Mutating a nanobody against bacterial 5-hydroxyisourate hydrolase

The target, bacterial 5-hydroxyisourate hydrolase: MSQLTTHILDTTKGRPATDVTVVLYTPLPGDGWLEMTRGVTNQDGRVPDLLSPTMRLPVGPYKLKFFTQEYFERTNATTFYPYVEIVFTVSDGSHYHVPLLLNAYGYSTYRGS

The starting nanobody, numbered sequentially along its chain: QVQLVESGGGLVQAGGSLRLSCAASGSIGIIIQMGWYRQAPGKQRELVAAIFLLGILQYGDFVKGRFTISRGNAKNTVYLQMNSLSVEDTAVYYCAADVNDGGRRLKEYWGQGTQVTVSS

Here is the predicted structure of the unmutated complex.
Amino acid sequence: MSQLTTHILDTTKGRPATDVTVVLYTPLPGDGWLEMTRGVTNQDGRVPDLLSPTMRLPVGPYKLKFFTQEYFERTNATTFYPYVEIVFTVSDGSHYHVPLLLNAYGYSTYRGS
Amino acid sequence: QVQLVESGGGLVQAGGSLRLSCAASGSIGIIIQMGWYRQAPGKQRELVAAIFLLGILQYGDFVKGRFTISRGNAKNTVYLQMNSLSVEDTAVYYCAADVNDGGRRLKEYWGQGTQVTVSS
């Protein structure tokens, strides 16, 4: 199982957001970011294989970028956000779930399970 | 698209040393993590040592300072220096890499393994 998981729920429609591109970044020196991997949400709004099964992220900050504008455009909606980025900290080898509760003009995130 | 080739295994007396090497070749994208796992008969594969992208090192708990992983910059190569070997270190040692292969999805590659046998 991937150490890092996510789930996108469209809170206006009450259903998963499918076919959303999600990108994971690791930090570079000098405030830059390097793309490690990406995936596309499935019918359940998840990317279950974002990391390989044996990989454990070193302790530190990481960034997820959610390409949410394309999702709303496919559903004939306008959004306030060109994308959503969430920076979070990995502090041990445990599992990290970083979901996105999304509508066109608001979002929230939290550490889930 | 990525091939990993291990070398340096063999038979060694307890207390001895071996140096393993692994070279990555092919259509190598960005190597996010590269290192070594081992598997003894009837046991699960376990991490020995790995180097993450920015030089961050990870070691299995059983290593206890006896092994050192290092990188050869010019050839996408990692080395495992194994000192103070004991019979319990007998296993097949596998090179592994997690690579972002230009399709931007992280992919895990494995070598075919090299046998390390430690005699008492």

Every structure here was a computed model, and every binding outcome was predicted from those models rather than measured.

The first mutant combined R104->N and L106->R in the nanobody's CDR3 loop, and it ranked far lower than the start. R104 had only grazed the target, but L106 had rested against target M55 while its backbone hydrogen bonded to target T37. The mutant could not be placed on the target with confidence. A charge beside that greasy methionine may have been costly, though the effects of the two mutations could not be separated. Both were dropped.

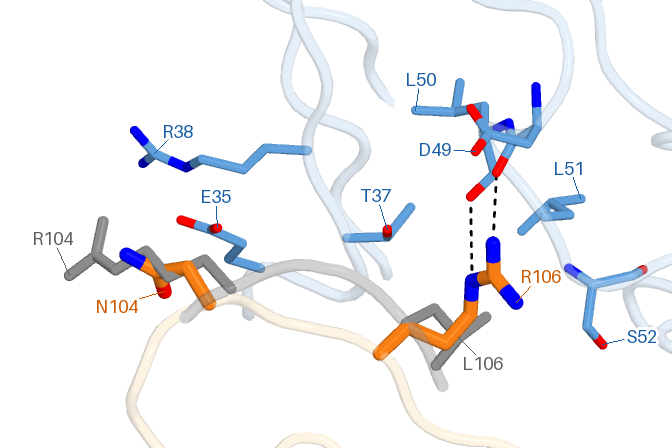
Nanobody L106->R and R104->N near target E35, T37, R38 and D49 to S52, with old side chains in gray, new ones in orange and target residues in blue. Each close-up shows one of several predicted models, with close polar atoms joined by dashes; the discussion ignores those that don't recur across predictions.

Pairing L54->T in CDR2 with D98->N in CDR3 gave a mutant that ranked higher and became the best design so far. The leucine had leaned on target L28 and P29, whereas the smaller threonine just brushed target T26 and P27. The asparagine kept the aspartate's hydrogen bond to target S52 and its contact with target M55. Elsewhere, nanobody Q33 gained a hydrogen bond to the backbone of target R56, and nanobody F52 reached target T26. A neutral amide is easier to bury beside methionine than a charged carboxylate, which could explain the gain, but neither mutation was tested alone.

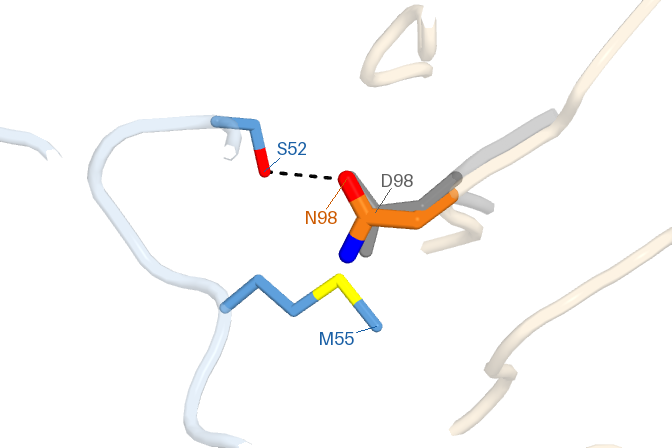
Nanobody D98->N beside target S52 and M55.

With F52->I in CDR2, the design ranked far lower, and the mutation was discarded. The phenylalanine had lain across a largely hydrophobic patch formed by target T26, M36, M55 and P58. The isoleucine version yielded no reliable pose, perhaps because a shorter, branched side chain could not span the patch as the flat ring had.

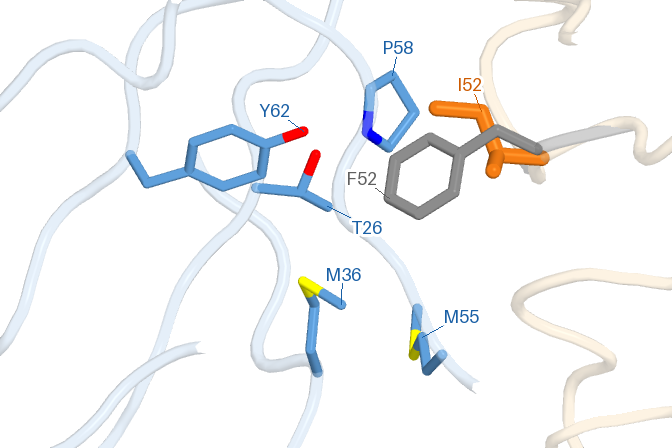
Nanobody F52->I laid onto the earlier design's pose, among target T26, M36, M55, P58 and Y62.

A mutant carrying I32->P in CDR1 and L106->Y in CDR3 ranked far lower than the best design so far. The isoleucine had touched target M36 and M55, and the leucine target T37 and M55. Proline might have distorted CDR1, or tyrosine might have been too bulky for its site. With no trustworthy model of this complex the cause stayed open, and neither mutation was kept.

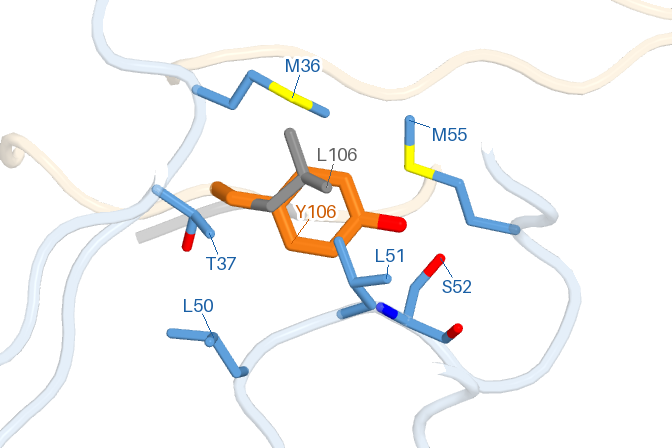
Nanobody L106->Y laid onto the earlier design's pose, with target M36, T37, L50 to S52 and M55.

The CDR2 mutation L53->V ranked higher and was carried forward. Valine sat against target L34 just as leucine had, so the contacts did not explain the gain. One possibility is that a compact, less flexible side chain made the same hydrophobic contact at a lower cost in freedom of movement.

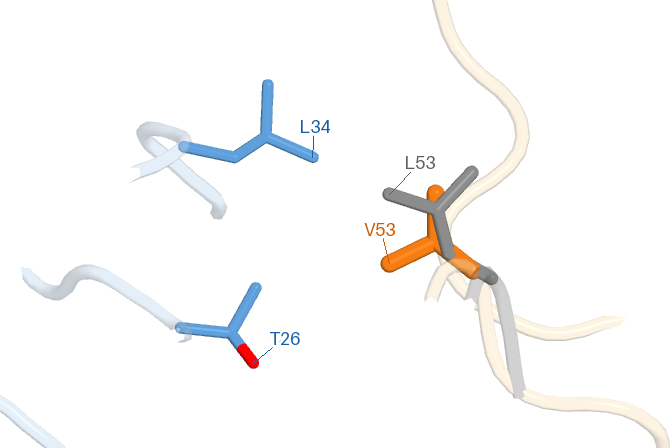
Nanobody L53->V next to target T26 and L34.

Nanobody F52->S left the ranking about where it was. The ring had covered target T26, M36, M55, P58 and Y62, but the nanobody now adopted a different pose, with the serine against target L34. The tie therefore did not show that serine could do the ring's job in the original arrangement. Phenylalanine stayed.

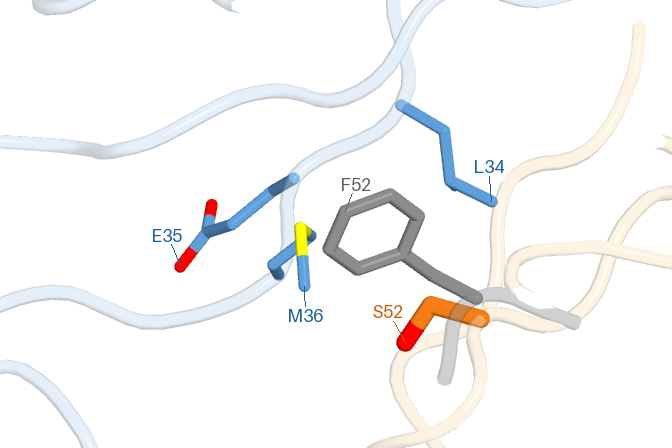
Nanobody F52->S near target L34, E35 and M36, with the old nanobody laid onto the new pose.

Together, I32->V in CDR1 and V53->T in CDR2 ranked lower and were set aside. Nanobody V32 still reached target M36, but T53 only skimmed target T26 and L34. Nanobody Q33 also lost its hydrogen bond to target R56, although framework W110 picked up a contact with target T54. Threonine has valine's shape with a hydroxyl in place of a methyl, so a poorer match to the target's leucine was a plausible cause, though I32->V may have contributed.

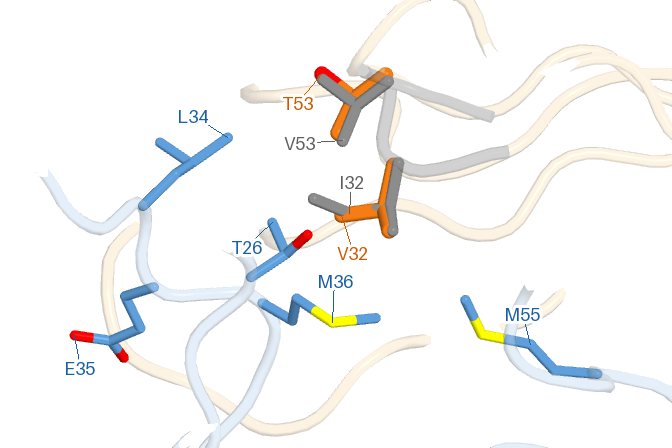
Nanobody I32->V and V53->T with target T26, L34, E35, M36 and M55.

The CDR3 mutant R105->K ranked about level with the best design so far and was not adopted. Lysine preserved the salt bridge to target D49 but gave up arginine's hydrogen bonds to the backbone of target R38 and D49. Those bonds apparently added little, or were offset by new contacts such as that of nanobody W110 with target T54.

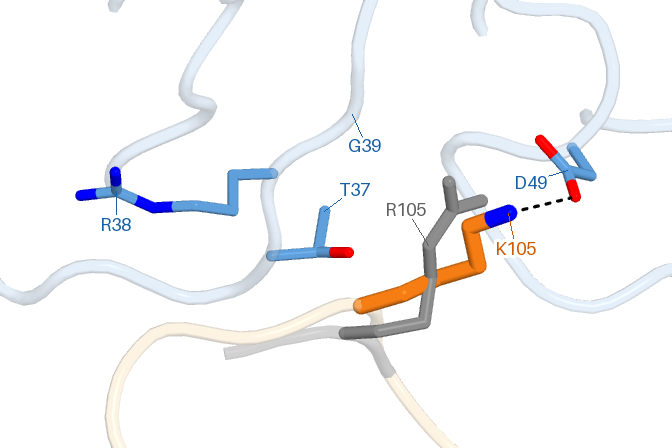
Nanobody R105->K beside target T37, R38, G39 and D49.

Combining Q33->Y in CDR1 with R104->Q in CDR3 made no real difference to the ranking. Tyrosine stayed against target M55 but lacked the hydrogen bond to the backbone of target R56. Glutamine removed a positive charge from beside target R38, and the backbone hydrogen bond with that residue passed from nanobody position 104 to R105. Relief from repulsion may have balanced the lost contacts, which included nanobody N98 against target M55. Neither mutation was retained.

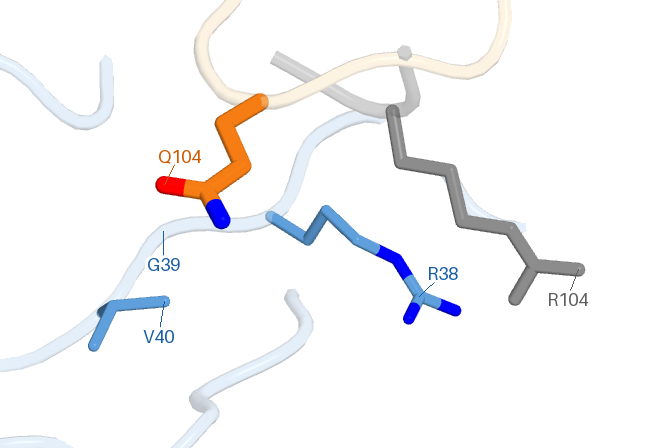
Nanobody R104->Q near target R38, G39 and V40, with the old nanobody laid onto the new pose.

After E108->S in CDR3, the design ranked about the same, so glutamate remained. It had hydrogen bonded to target S52 and T54, while the shorter serine reached only target S52. Neither the negative charge nor the longer reach seemed essential.

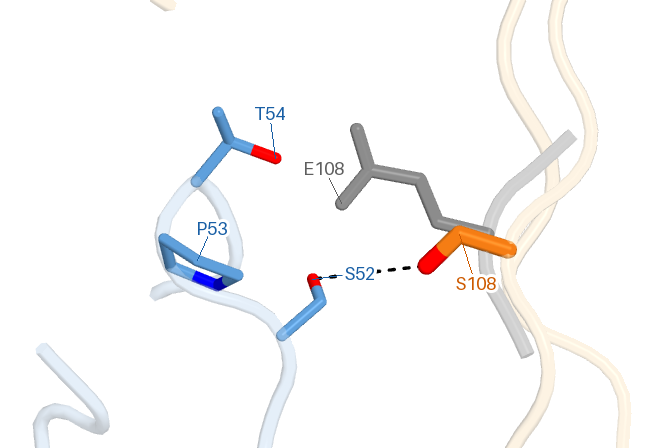
Nanobody E108->S alongside target S52, P53 and T54.

The mutant with D101->Q in CDR3 ranked higher and took over as the best design so far. Neither side chain made a lasting contact with the target, but the neighbors changed. Nanobody R105 gained a main-chain hydrogen bond with target R38 and a contact with target L50, while nanobody N100 lost its hydrogen bond to the backbone of target M36. The benefit was presumably indirect, through the loop's shape or charge.

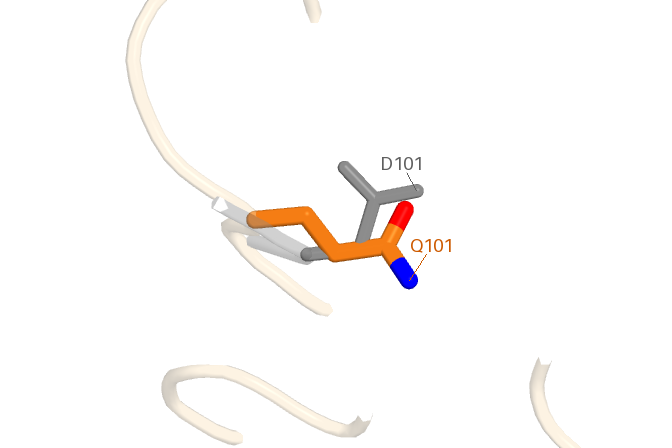
Nanobody D101->Q, with no target residue close enough to be drawn.

In CDR2, I56->L produced a near tie and was not kept. Both isomers rested on target P58, suggesting that the proline ring accepted a hydrophobic partner with either branching pattern.

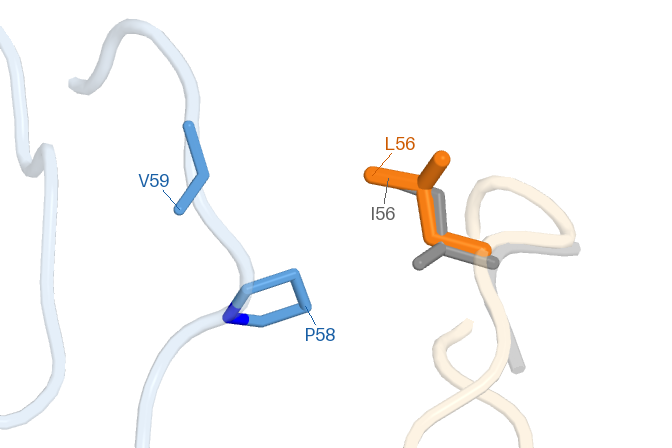
Nanobody I56->L next to target P58 and V59.

The ranking hardly moved with nanobody T54->I. Threonine had made only glancing contact with target T26 and P27, and isoleucine did likewise while also brushing target L28. Threonine stayed, but this indifference hinted that D98->N had been the more useful half of the earlier pair.

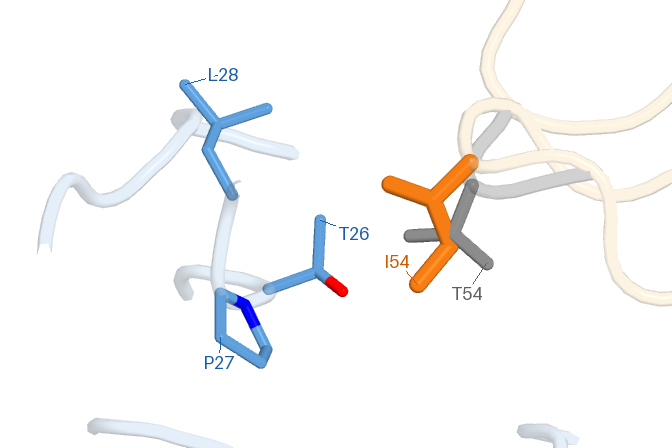
Nanobody T54->I near target T26, P27 and L28.

Making N98->I in CDR3 sent the design lower in the ranking, so asparagine was retained. Isoleucine touched target S52 and M55, but its side chain could not hydrogen bond to the serine. Nearby contacts shifted too, and nanobody R105 lost its main-chain bond with target R38. Taken with the aspartate result, this suggested a preference for an uncharged side chain that could still hydrogen bond.

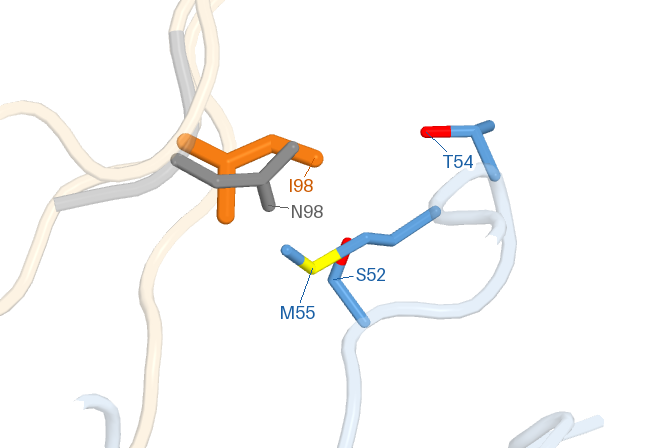
Nanobody N98->I with target S52, T54 and M55.

The CDR3 mutation L106->H ranked on a par with the best design so far and was not carried forward. Histidine kept leucine's contacts with target T37 and M55, reached target L51 and hydrogen bonded to the backbone of target S52, while nanobody R105 lost a hydrogen bond to target R38. The position could evidently accept a modest polar ring, although the added contacts brought no net gain.

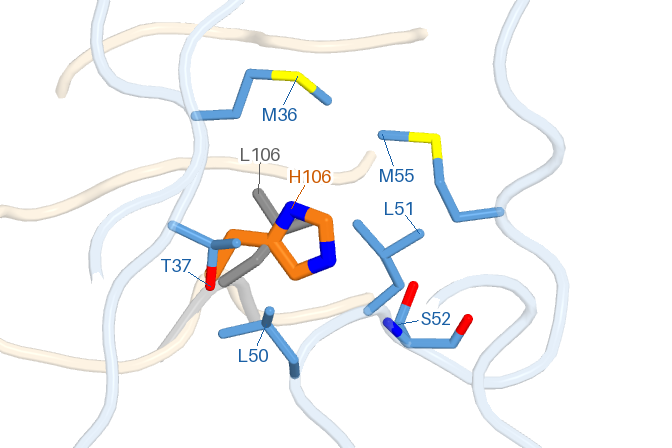
Nanobody L106->H among target M36, T37, L50 to S52 and M55.

A CDR3 mutant with R105->A and E108->I ranked roughly the same and was not adopted. Alanine kept the main-chain hydrogen bond with target R38 but lost everything the arginine side chain had supplied, including the salt bridge to target D49. Isoleucine stayed against target S52 without the hydrogen bond to target T54. Unless the two mutations offset each other, these charged side chains mattered less than their contacts implied.

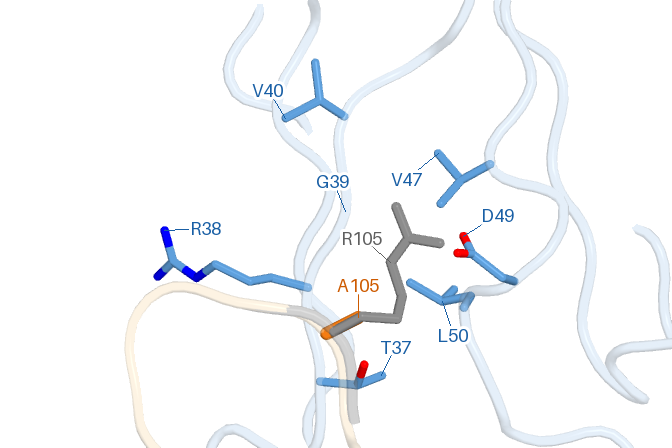
Nanobody R105->A near target T37 to V40, V47, D49 and L50.

The best design overall carried L53->V, L54->T, D98->N and D101->Q. It ranked far higher than the start, and its interface was predicted with confidence.

Its sequence: QVQLVESGGGLVQAGGSLRLSCAASGSIGIIIQMGWYRQAPGKQRELVAAIFVTGILQYGDFVKGRFTISRGNAKNTVYLQMNSLSVEDTAVYYCAANVNQGGRRLKEYWGQGTQVTVSS

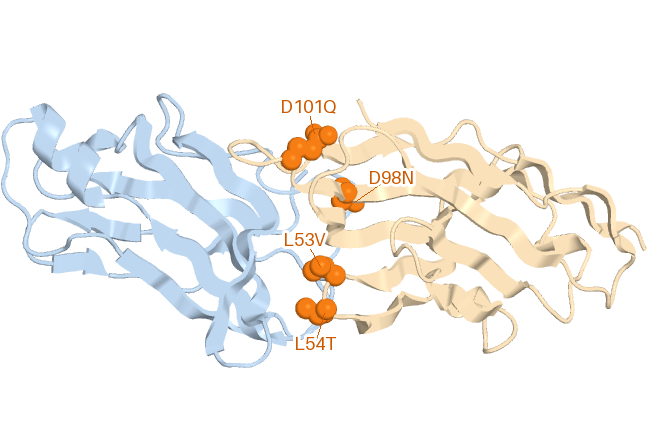
The whole final complex, with the target in pale blue, the nanobody in pale orange and the side chains that differ from the start as orange spheres.

Against this target, the predictions favored a binder that covered the hydrophobic surface formed by target L34, M36, M55 and P58. In the final pose, that meant an aromatic ring at nanobody position 52, a compact hydrophobic side chain at 53, aliphatic ones at 30, 32 and 56, and leucine or histidine at 106. Around this core they favored neutral amides: asparagine at nanobody position 98 to hydrogen bond with target S52, and glutamine over aspartate at 101, away from direct contact. The backbone of nanobody residues 105 and 106 bonded to target R38 and T37, while the side chains at nanobody positions 54, 105 and 108 had room to vary.

The predictions disfavored isoleucine at nanobody position 52 and a purely hydrophobic side chain at 98. On the weaker evidence of paired mutations, they also argued against proline at nanobody position 32, a polar side chain at 53, and arginine or tyrosine at 106.